# Mutating a nanobody against a TetR/AcrR family regulator

The target is a TetR/AcrR family transcriptional regulator from Clostridiaceae.

Target sequence: MMTMNKRNLQKQRIMRFFIDAAKEIIKTEGIKNITARRVGETAGYSYATIYNYFKDMNTLLTYCAFDFLEDCYEHVITFKDDKWDCKEQLIIYNIEFFKYFAENPEIFKLVYLEDLGKIPEELSKRPSISRLILDNLNESSKKGYLQKNSIDLLLELMGASIHGKLLFYLNRPNENQDLDFVLQVIEKEIEFLLNNNEVKNYE

Starting nanobody binder, numbered sequentially along its chain: QVQLQESGGGLVQPGGSLRLSCAASGTTHILYALGWYRQAPGKERELVASILLADTTNYAESVEGRFTISRDNVKNTLYLQMNSLKPEDTAMYYCRDYSTQSWGQGTQVTVSS

Here is the predicted structure of the unmutated complex.
């Protein structure tokens, strides 16, 4: 008897073909050009076959969005370096996160602007930039540099700021936006937030 | 391809000063995170000073107050002003662009009477 595990592995391989095809279309042609027919053509399957593996196109796009989020995480984590100060490290993470989506506007639209509906539980367990940032803030607090009671608000403020900056940067195409200026603002804002939440020694 | 070239090393007496430069070429992208590292013979390479795009800086404890890192974003050049040099500062000094993980070839600093 073929095991359930072997049949599930085959299903996952075919799902991967469709996911990878959809990701390629999003990267090269944009989210407005994504259709079951285009995905099927790119993957080398009939478009109707997609619905044997995914409830609907939104489910397929949700898997794509989480793949892109993990790709971003894997890019950002390569900049982890214990020789660099926690403040500098945090600034670097936010800059690399910003750059990833700034260079990939259709990915940003898919991940943050599209209504993807319910998220499958297995996708919510993937590593995330928010966890990476939270771990950095917790480490800084454990080392005595940062007020512990500020961590949750700092996480919320940094998240809102970076996403807002991405939204404005990407939704005004063909304007002469200075990337260097935005990166400097990210750095200055994070430095400001952290400096105002440092543990102060009165001796 | 980012290319980093250090200069300004040499032989200097204790208490003297040197200014290291690191010129970056081969890119139009901003180099937002730069650092000076050093490696003495038989020792691991250590971070001496770092600077981000808007001049957030950090220094190793052993050089704080004596070394000053700075950058010229127009020239894409990184500097290290080293004052009050000590024999223990003797090392090969390396420039690093953190965003591309690129290293320079190094410049030797020797502090000896």
């Amino acid at each position: 008897m073929m095991t359930m595990n072997k049949r599930n592995l085959q299903k996952q391989r075919i799902m991967r073909f469709f996911i990878d095809a959809a990701k390629e279309i999003i990267k090269t042609e944009g989210i407005k050009n994504i259709t079951a027919r285009r995905v099927g053509e790119t993957a080398g399957y009939s478009y109707a076959t997609i619905y044997n593996y995914f409830k609907d196109m939104n489910t397929l796009l949700t898997y794509c969005a989480f793949d892109f989020l993990e790709d971003c995480y894997e890019h950002v984590i390569t900049f982890k370096d214990d020789k660099w100060d926690c403040k500098e490290q945090l600034i670097i993470y936010n800059i690399e996160f910003f750059k990833y989506f700034a260079e990939n506007p259709e990915i940003f639209k898919l991940v943050y602007l599209e209504d993807l509906g319910k998220i499958p539980e297995e996708l919510s367990k993937r590593p995330s930039i928010s966890r990476l940032i939270l771990d950095n803030l917790n480490e800084s607090s454990k080392k005595g540099y940062l007020q512990k009671n500020s961590i949750d608000l700092l996480l919320e403020l940094m998240g809102a700021s970076i996403h807002g900056k991405l939204l404005f940067y990407l939704n005004r195409p063909n304007e002469n936006q200075d990337l260097d200026f935005v990166l400097q603002v990210i750095e200055k804002e994070i430095e400001f937030l952290l400096n105002n939440n440092e543990v102060k020694n009165y001796e | 391809q980012v290319q980093l070239q250090e200069s300004g090393g040499g032989l200097v007496q204790p208490g003297g000063s040197l200014r290291l430069s690191c010129a970056a070429s081969g890119t139009t992208h901003i180099l937002y995170a730069l650092g000076w590292y050093r490696q003495a013979p038989g020792k691991e390479r250590e971070l001496v000073a770092s600077i981000l795009l808007a001049d957030t800086t950090n220094y190793a404890e052993s050089v704080e107050g004596r070394f000053t890192i700075s950058r010229d974003n127009v020239k894409n050049t990184l500097y290290l002003q080293m004052n009050s040099l000590k024999p223990e500062d003797t090392a090969m000094y390396y420039c690093r662009d953190y965003s591309t993980q690129s290293w320079g070839q190094g410049t030797q600093v020797t502090v000896s009477s």

All structures and binding effects described here come from computation, and none has been measured in an experiment.

## Design 1: D55I and R96G

With D55I in CDR2 and R96G in CDR3, the binder is predicted to bind far more weakly than the starting design. Originally, D55 makes a backbone hydrogen bond to target E187, and R96 forms a salt bridge with target D81. Glycine cannot supply that bridge, but the mutant has no reliably modelled position on the target, so the cause remains uncertain. The starting design is kept.

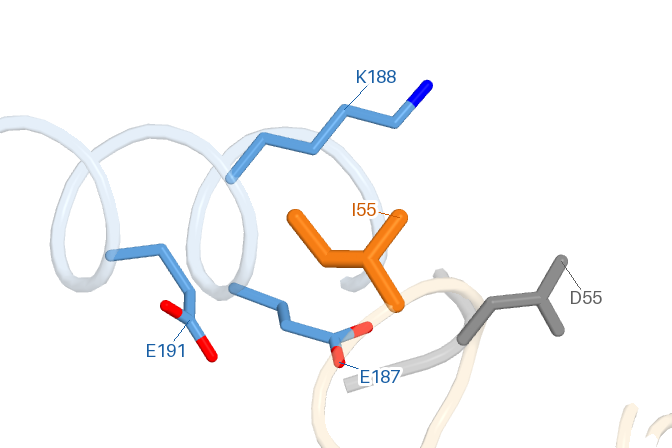
D55I beside target E187, K188 and E191, with the old side chain in gray, the new one in orange and target residues in blue. The close-ups each come from a single predicted structure, whose polar contacts are dashed; only those that persist from model to model count as bonds in the text.

## Design 2: Y32N and D55R

Pairing Y32N in CDR1 with D55R also gives a design predicted to bind far more weakly than the start. Binder Y32 lies against I92, I95 and E96 on a target helix and hydrogen-bonds to E96. The shorter asparagine only grazes this area, and binder Y98 also loses contact with target I92. Because R55 keeps the backbone bond to target E187, the missing tyrosine is the likelier cause.

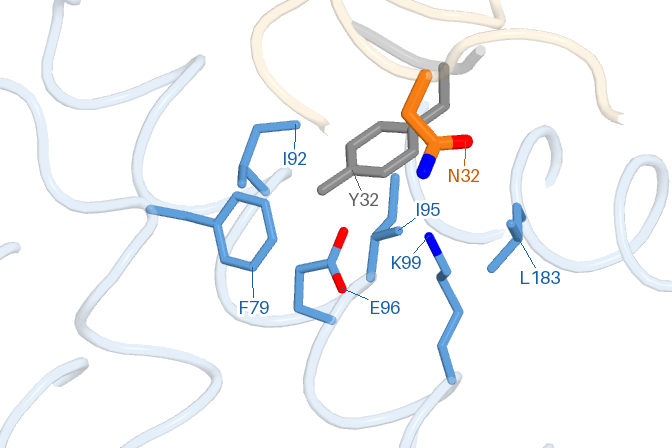
Y32N among target I92, I95, E96 and K99.

## Design 3: Y32M and A54Y

This design carries Y32M and, in CDR2, A54Y, and is predicted to bind much more weakly than the start. The small binder A54 normally nestles against target Q184, E187 and K188, with a backbone bond to E187. Tyrosine may crowd that spot, while M32 lacks the hydroxyl that could bond to target E96. No dependable complex emerges to test either idea.

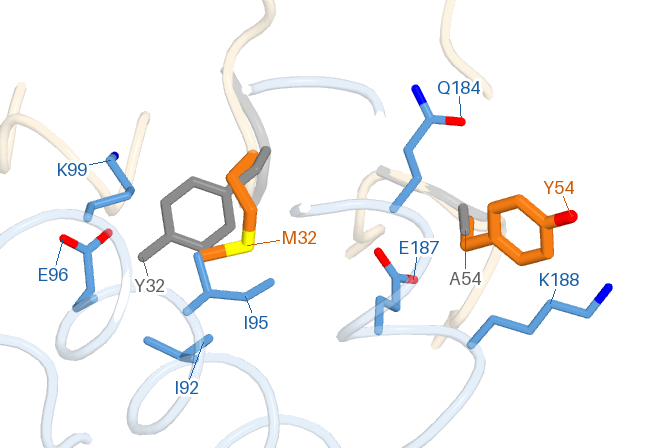
A54Y and Y32M with target I92, E96, Q184, E187 and K188.

## Design 4: L53N and R96Y

L53N in CDR2, together with R96Y, leaves predicted binding about the same, so the starting design stays. Binder L53 touches target D180, L183 and Q184. Asparagine gives up L183 and hydrogen-bonds to D180, while keeping Q184 and the backbone bond to target E187. Binder Y96 exchanges the salt bridge to target D81 for contact with target W84. Both positions may be tolerant, or their effects may cancel.

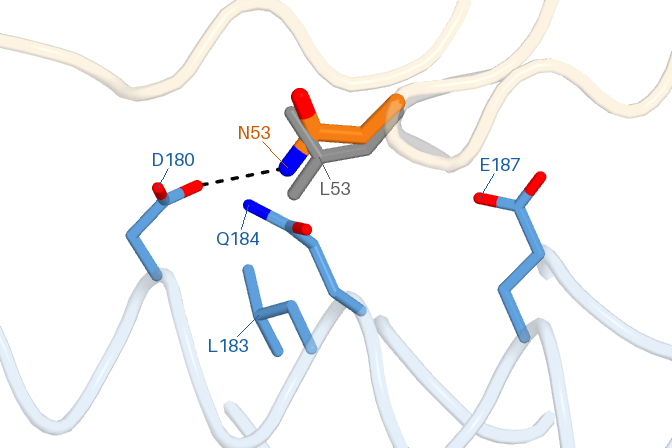
L53N beside target D180, L183, Q184 and E187.

## Design 5: A54F and D55G

When the neighbouring mutations A54F and D55G are combined, the binder is predicted to bind far more weakly than the start. Both original residues make backbone bonds to target E187, suggesting that this loop approaches the helix closely. A phenyl ring at binder position 54 could obstruct that approach, although the modelled complex is too uncertain to show it.

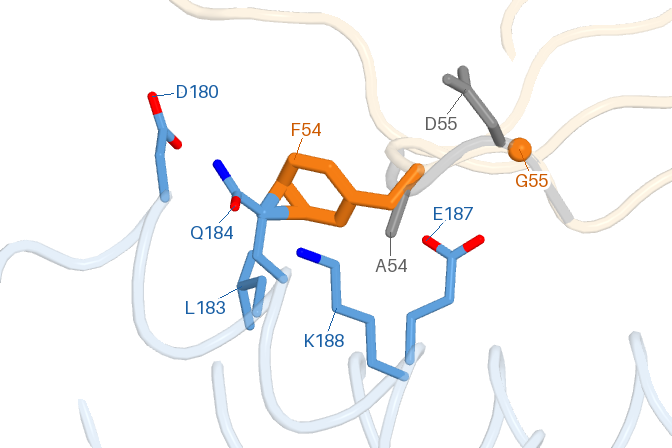
A54F and D55G with target Q184, E187 and K188.

## Design 6: I30V and L53V

A design with I30V in CDR1 and L53V is predicted to bind about as tightly as the start, and is not carried forward. Binder V30 still touches target D180 and adds a backbone hydrogen bond to it. V53 loses target D180 but retains L183, Q184 and the backbone bond to E187. Slightly smaller hydrophobic side chains appear acceptable here, at least as a pair.

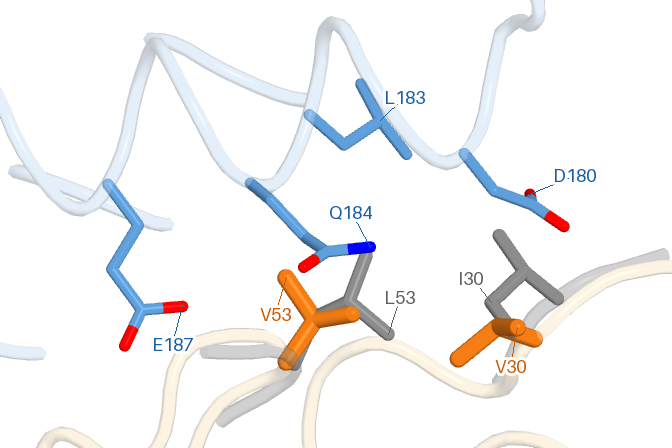
L53V and I30V near target D180, L183, Q184 and E187.

## Design 7: Y32Q and S50R

Y32Q plus S50R in CDR2 yields a binder predicted to bind far more weakly than the start. Q32 leaves target I92, I95 and E96 and hydrogen-bonds to target K99 instead. Binder S50 touches target W84 and hydrogen-bonds to E88, a bond that arginine turns into a salt bridge. However, binder A33 and Y37 lose their hold on W84, and binder L47 loses target K83. The new bridge may come at the expense of the surrounding fit.

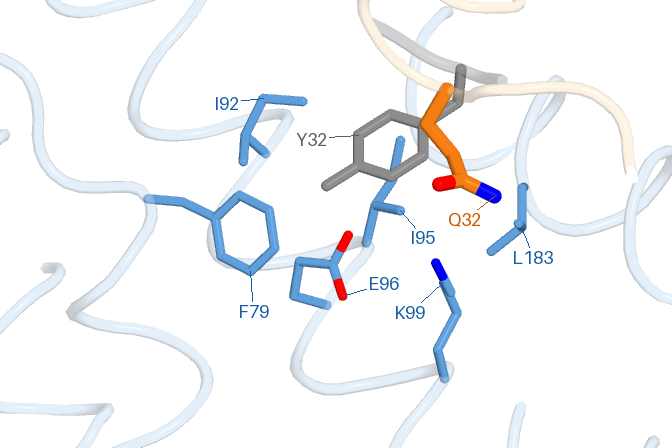
Y32Q with target I92, I95, E96 and K99.

## Design 8: Y32D and A54N

With Y32D and A54N, the nanobody is predicted to bind much more weakly than the start, and its placement is unresolved. Aspartate would put a negative charge where the tyrosine meets the target's hydrophobic I92 and I95 and acidic E96. Asparagine would add bulk beside target E187. Either could plausibly hurt.

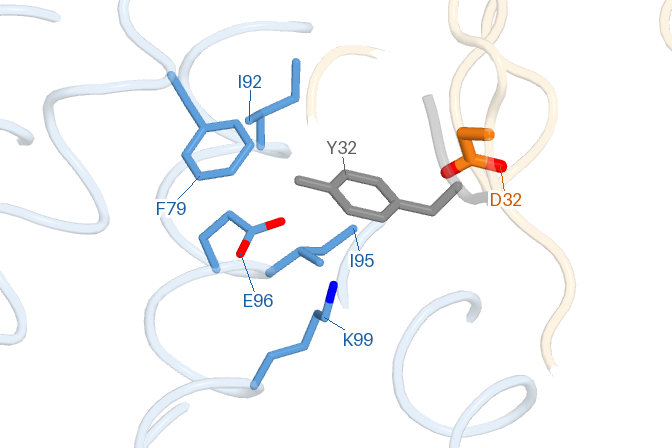
Y32D laid onto the earlier design's pose, near target I92, I95, E96 and K99.

## Design 9: Y32N and S99A

Y32N returns, now with S99A in CDR3, and the design is predicted to bind more weakly than the start. N32 again gives up the tyrosine's close contacts and its hydrogen bond to target E96. Binder position 99 hardly reaches the target as either serine or alanine, so the loss of Y32 is the more natural explanation.

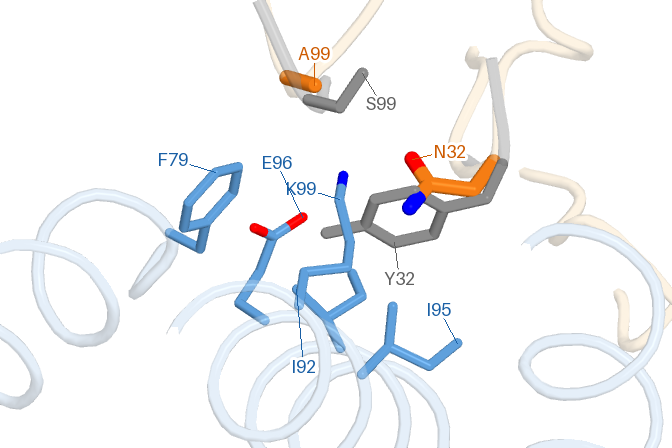
Y32N and S99A beside target F79, I92, I95, E96 and K99.

## Design 10: T56I and S99H

Introducing T56I in CDR2 with S99H produces a design predicted to bind more weakly than the start. Binder T56 hydrogen-bonds to target E187 and E191 and also makes a backbone bond to E187. Isoleucine touches both glutamates but bonds to neither. Binder D55 loses its own bond to E187, and Y32 loses target I92. H99 gains a hydrogen bond to target E96, apparently too little to compensate.

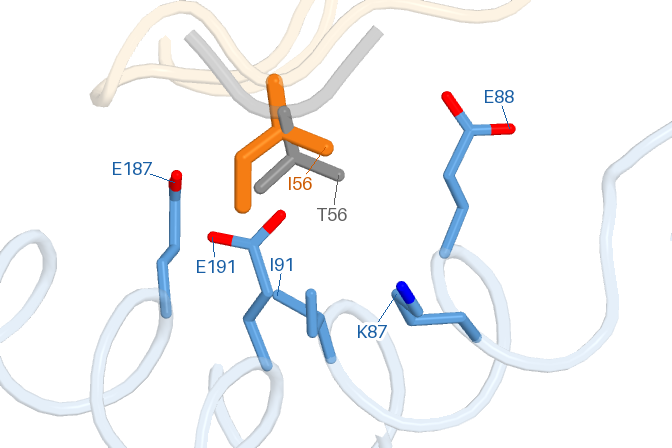
T56I among target K87, E88, I91, E187 and E191.

## Design 11: D55G and Y98L

Carrying D55G and, in CDR3, Y98L, the nanobody is predicted to bind more tightly than the start and becomes the best design so far. G55 preserves the backbone bond to target E187 while removing a negative charge near it, which may ease repulsion. L98 keeps the tyrosine's contacts with target D81 and W84 but loses F79 and I92.

Elsewhere, binder I30 gains target L179, binder Y37 gains target K83 and a hydrogen bond to D81, and binder L53 loses target D180 and L183. Neither mutation can take sole credit. Still, the presence of D55G here points to A54F as the likelier problem in design 5.

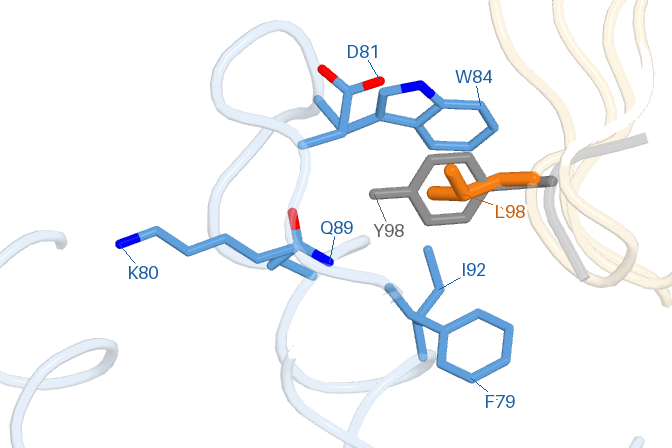
Y98L with target F79, D81, W84 and I92.

## Design 12: H29A and L98K

Adding H29A in CDR1 and L98K to design 11 gives a binder predicted to bind more tightly still, making it the best design so far. K98 stays against target W84 and adds a salt bridge with D81 and a hydrogen bond to the backbone of F79. Lysine suits this spot because its hydrocarbon stem can lie along a ring while its charged tip reaches oxygen atoms.

Meanwhile, binder R96 gives up its bridge to target D81, and Y37 loses target K83. Binder position 29 makes no lasting contact before or after, so L98K probably drives the gain, though it is not tested alone.

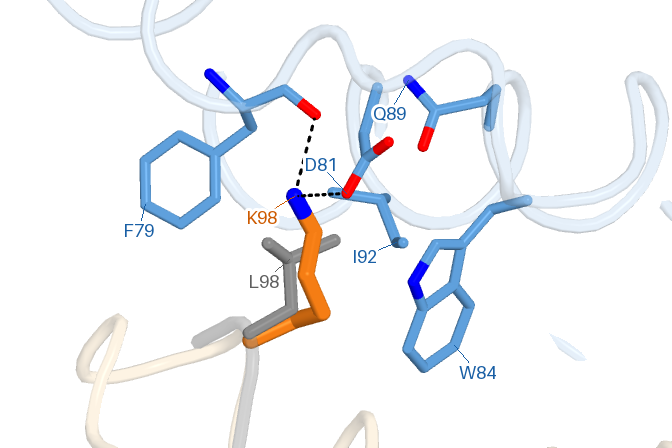
L98K beside target F79, D81 and W84.

## Design 13: I30T and Y32F

With I30T and Y32F, the binder is predicted to bind more weakly than design 12. F32 still rests on target I92 and I95 but, lacking a hydroxyl, loses the bond to E96. T30 hydrogen-bonds to target D180 while surrendering the isoleucine's contacts with L179 and L183. One mutation removes a polar interaction and the other removes hydrophobic ones, and their costs cannot be separated.

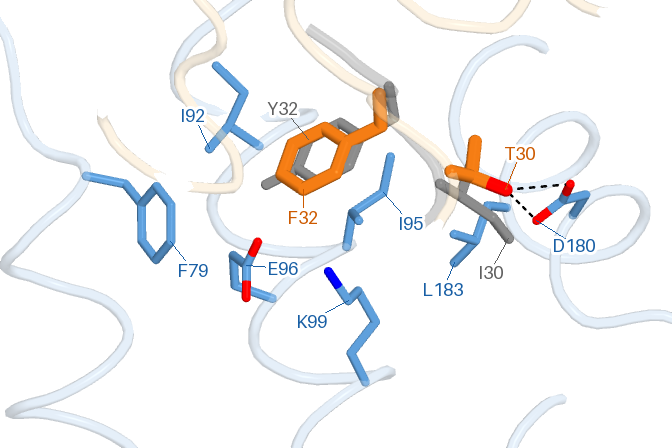
Y32F and I30T with target I92, I95, E96, D180 and L183.

## Design 14: I30A and S50G

I30A and S50G shorten two side chains, and the result is predicted to bind far more weakly than design 12. A30 reaches target D180 but no longer L179 or L183. G50 loses the hydrogen bond to target E88 and only brushes W84, which binder A33 also leaves. New contacts, including binder L52 against W84, apparently do not make up the difference.

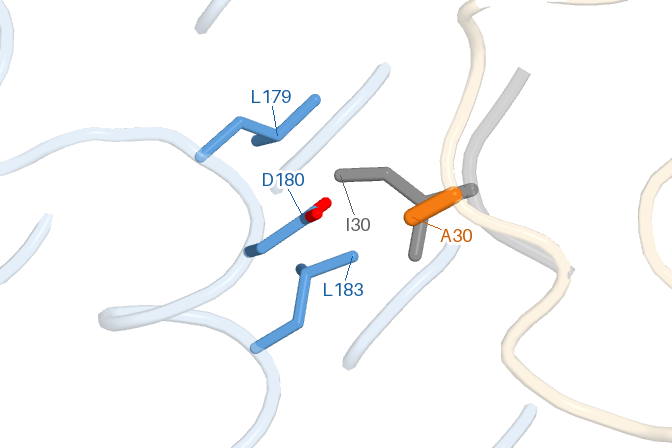
I30A near target L179, D180 and L183.

## Design 15: G35S and S50A

The design combining G35S in CDR1 with S50A is predicted to bind more weakly than design 12. S35 sits against target W84, which the glycine scarcely reaches. A50 also touches W84 but cannot hydrogen-bond to target E88. Although binder N58 and K98 gain contacts, the result suggests that the S50 hydroxyl matters, or that position 35 has little spare room.

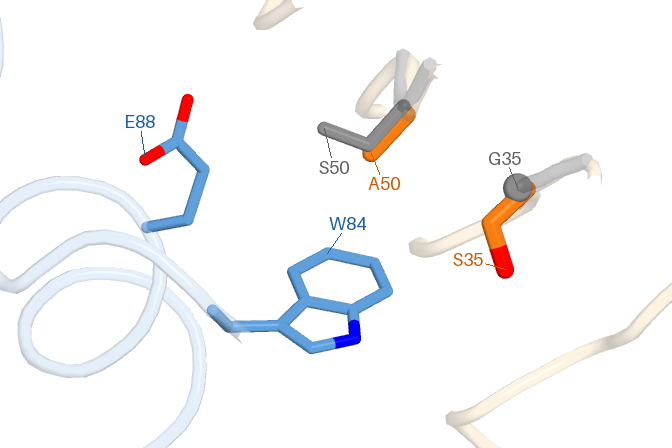
S50A and G35S beside target W84 and E88.

## Design 16: G35N and S50Q

Changing the same positions with G35N and S50Q gives a nanobody predicted to bind far more weakly than design 12. Both new side chains touch target W84, and Q50 meets target E88 without the serine's hydrogen bond. Binder A33 loses target W84 and I92, and binder Y37 loses its bond to W84. The added bulk seems to disturb how the tryptophan sits.

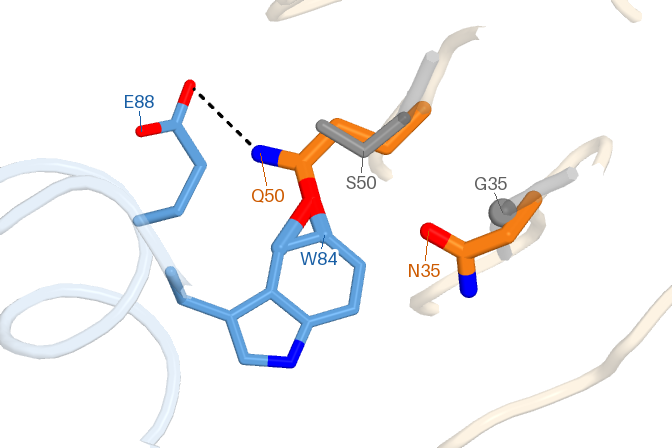
S50Q and G35N with target W84 and E88.

## Design 17: S50F and T56R

With S50F and T56R, the design is predicted to bind much more weakly than design 12. R56 replaces the threonine's side-chain hydrogen bonds with salt bridges to target D85, E88 and E191, but also approaches the positive target K87. F50 touches target W84 and E88 without a hydrogen bond. Binder A33 and Y37 suffer the same losses as in design 16, again suggesting crowding at position 50.

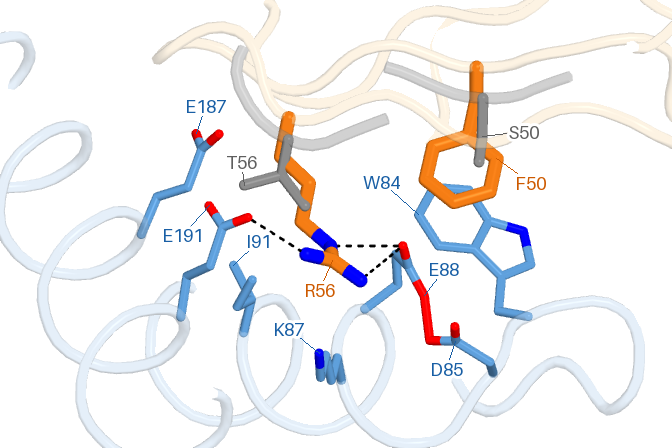
T56R and S50F among target W84, D85, K87, E88 and E191.

## Design 18: L52N and Q101N

L52N in CDR2 and Q101N in CDR3 make a binder predicted to bind far more weakly than design 12. Binder L52 spans two target helices, touching E88 and I91 on one and E187 on the other. Q101 hydrogen-bonds to target T78 and rests against F79. Asparagine may be too polar for the first role or too short for the second, but there is no trustworthy mutant complex to confirm this.

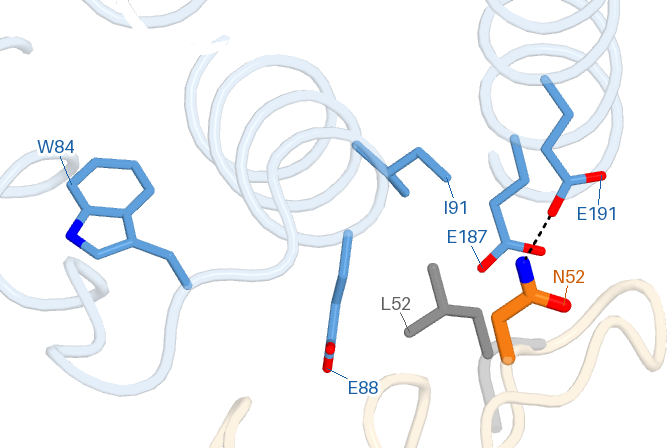
L52N near target W84, E88, I91 and E187.

## The final design

Design 12 is the best overall and is predicted to bind far more tightly than the start. It carries H29A, D55G and Y98K, the last reached by way of leucine.

Final sequence: QVQLQESGGGLVQPGGSLRLSCAASGTTAILYALGWYRQAPGKERELVASILLAGTTNYAESVEGRFTISRDNVKNTLYLQMNSLKPEDTAMYYCRDKSTQSWGQGTQVTVSS

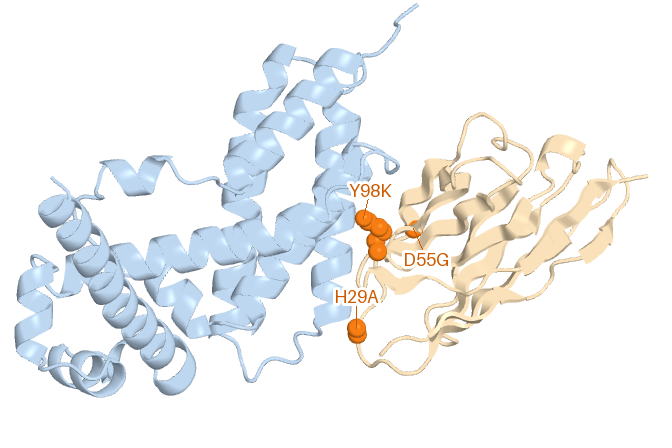
The whole final complex, with the target in pale blue, the binder in pale orange and side chains that differ from the start as orange spheres.

## What this target wants from a binder

Because the mutations come in pairs, preferences at single positions are inferences. The predictions favor a close fit around target W84, supplied by binder A33, Y37, L47, S50 and K98. Position 50 does best with a small hydrogen-bonding serine directed at target E88. Position 98 favors lysine, which can engage target W84, D81 and the F79 backbone together.

Against target I92, I95 and E96, the predictions favor tyrosine at binder position 32, offering both a ring and a hydroxyl. Hydrophobic side chains suit binder position 30, near target L179 and L183, and position 52, near target I91. Around target E187, CDR2 does best with its backbone bonds intact, a small A54, an uncharged G55 and a hydroxyl-bearing T56. Binder positions 53 and 96 appear more accommodating.

The predictions argue against replacing binder Y32, enlarging A54, or removing the hydroxyl from S50 or T56. They also disfavor bulk at position 50, where arginine, glutamine and phenylalanine all accompany lost contacts around target W84. Even with new salt bridges, designs that disturb this fit are predicted to bind far more weakly.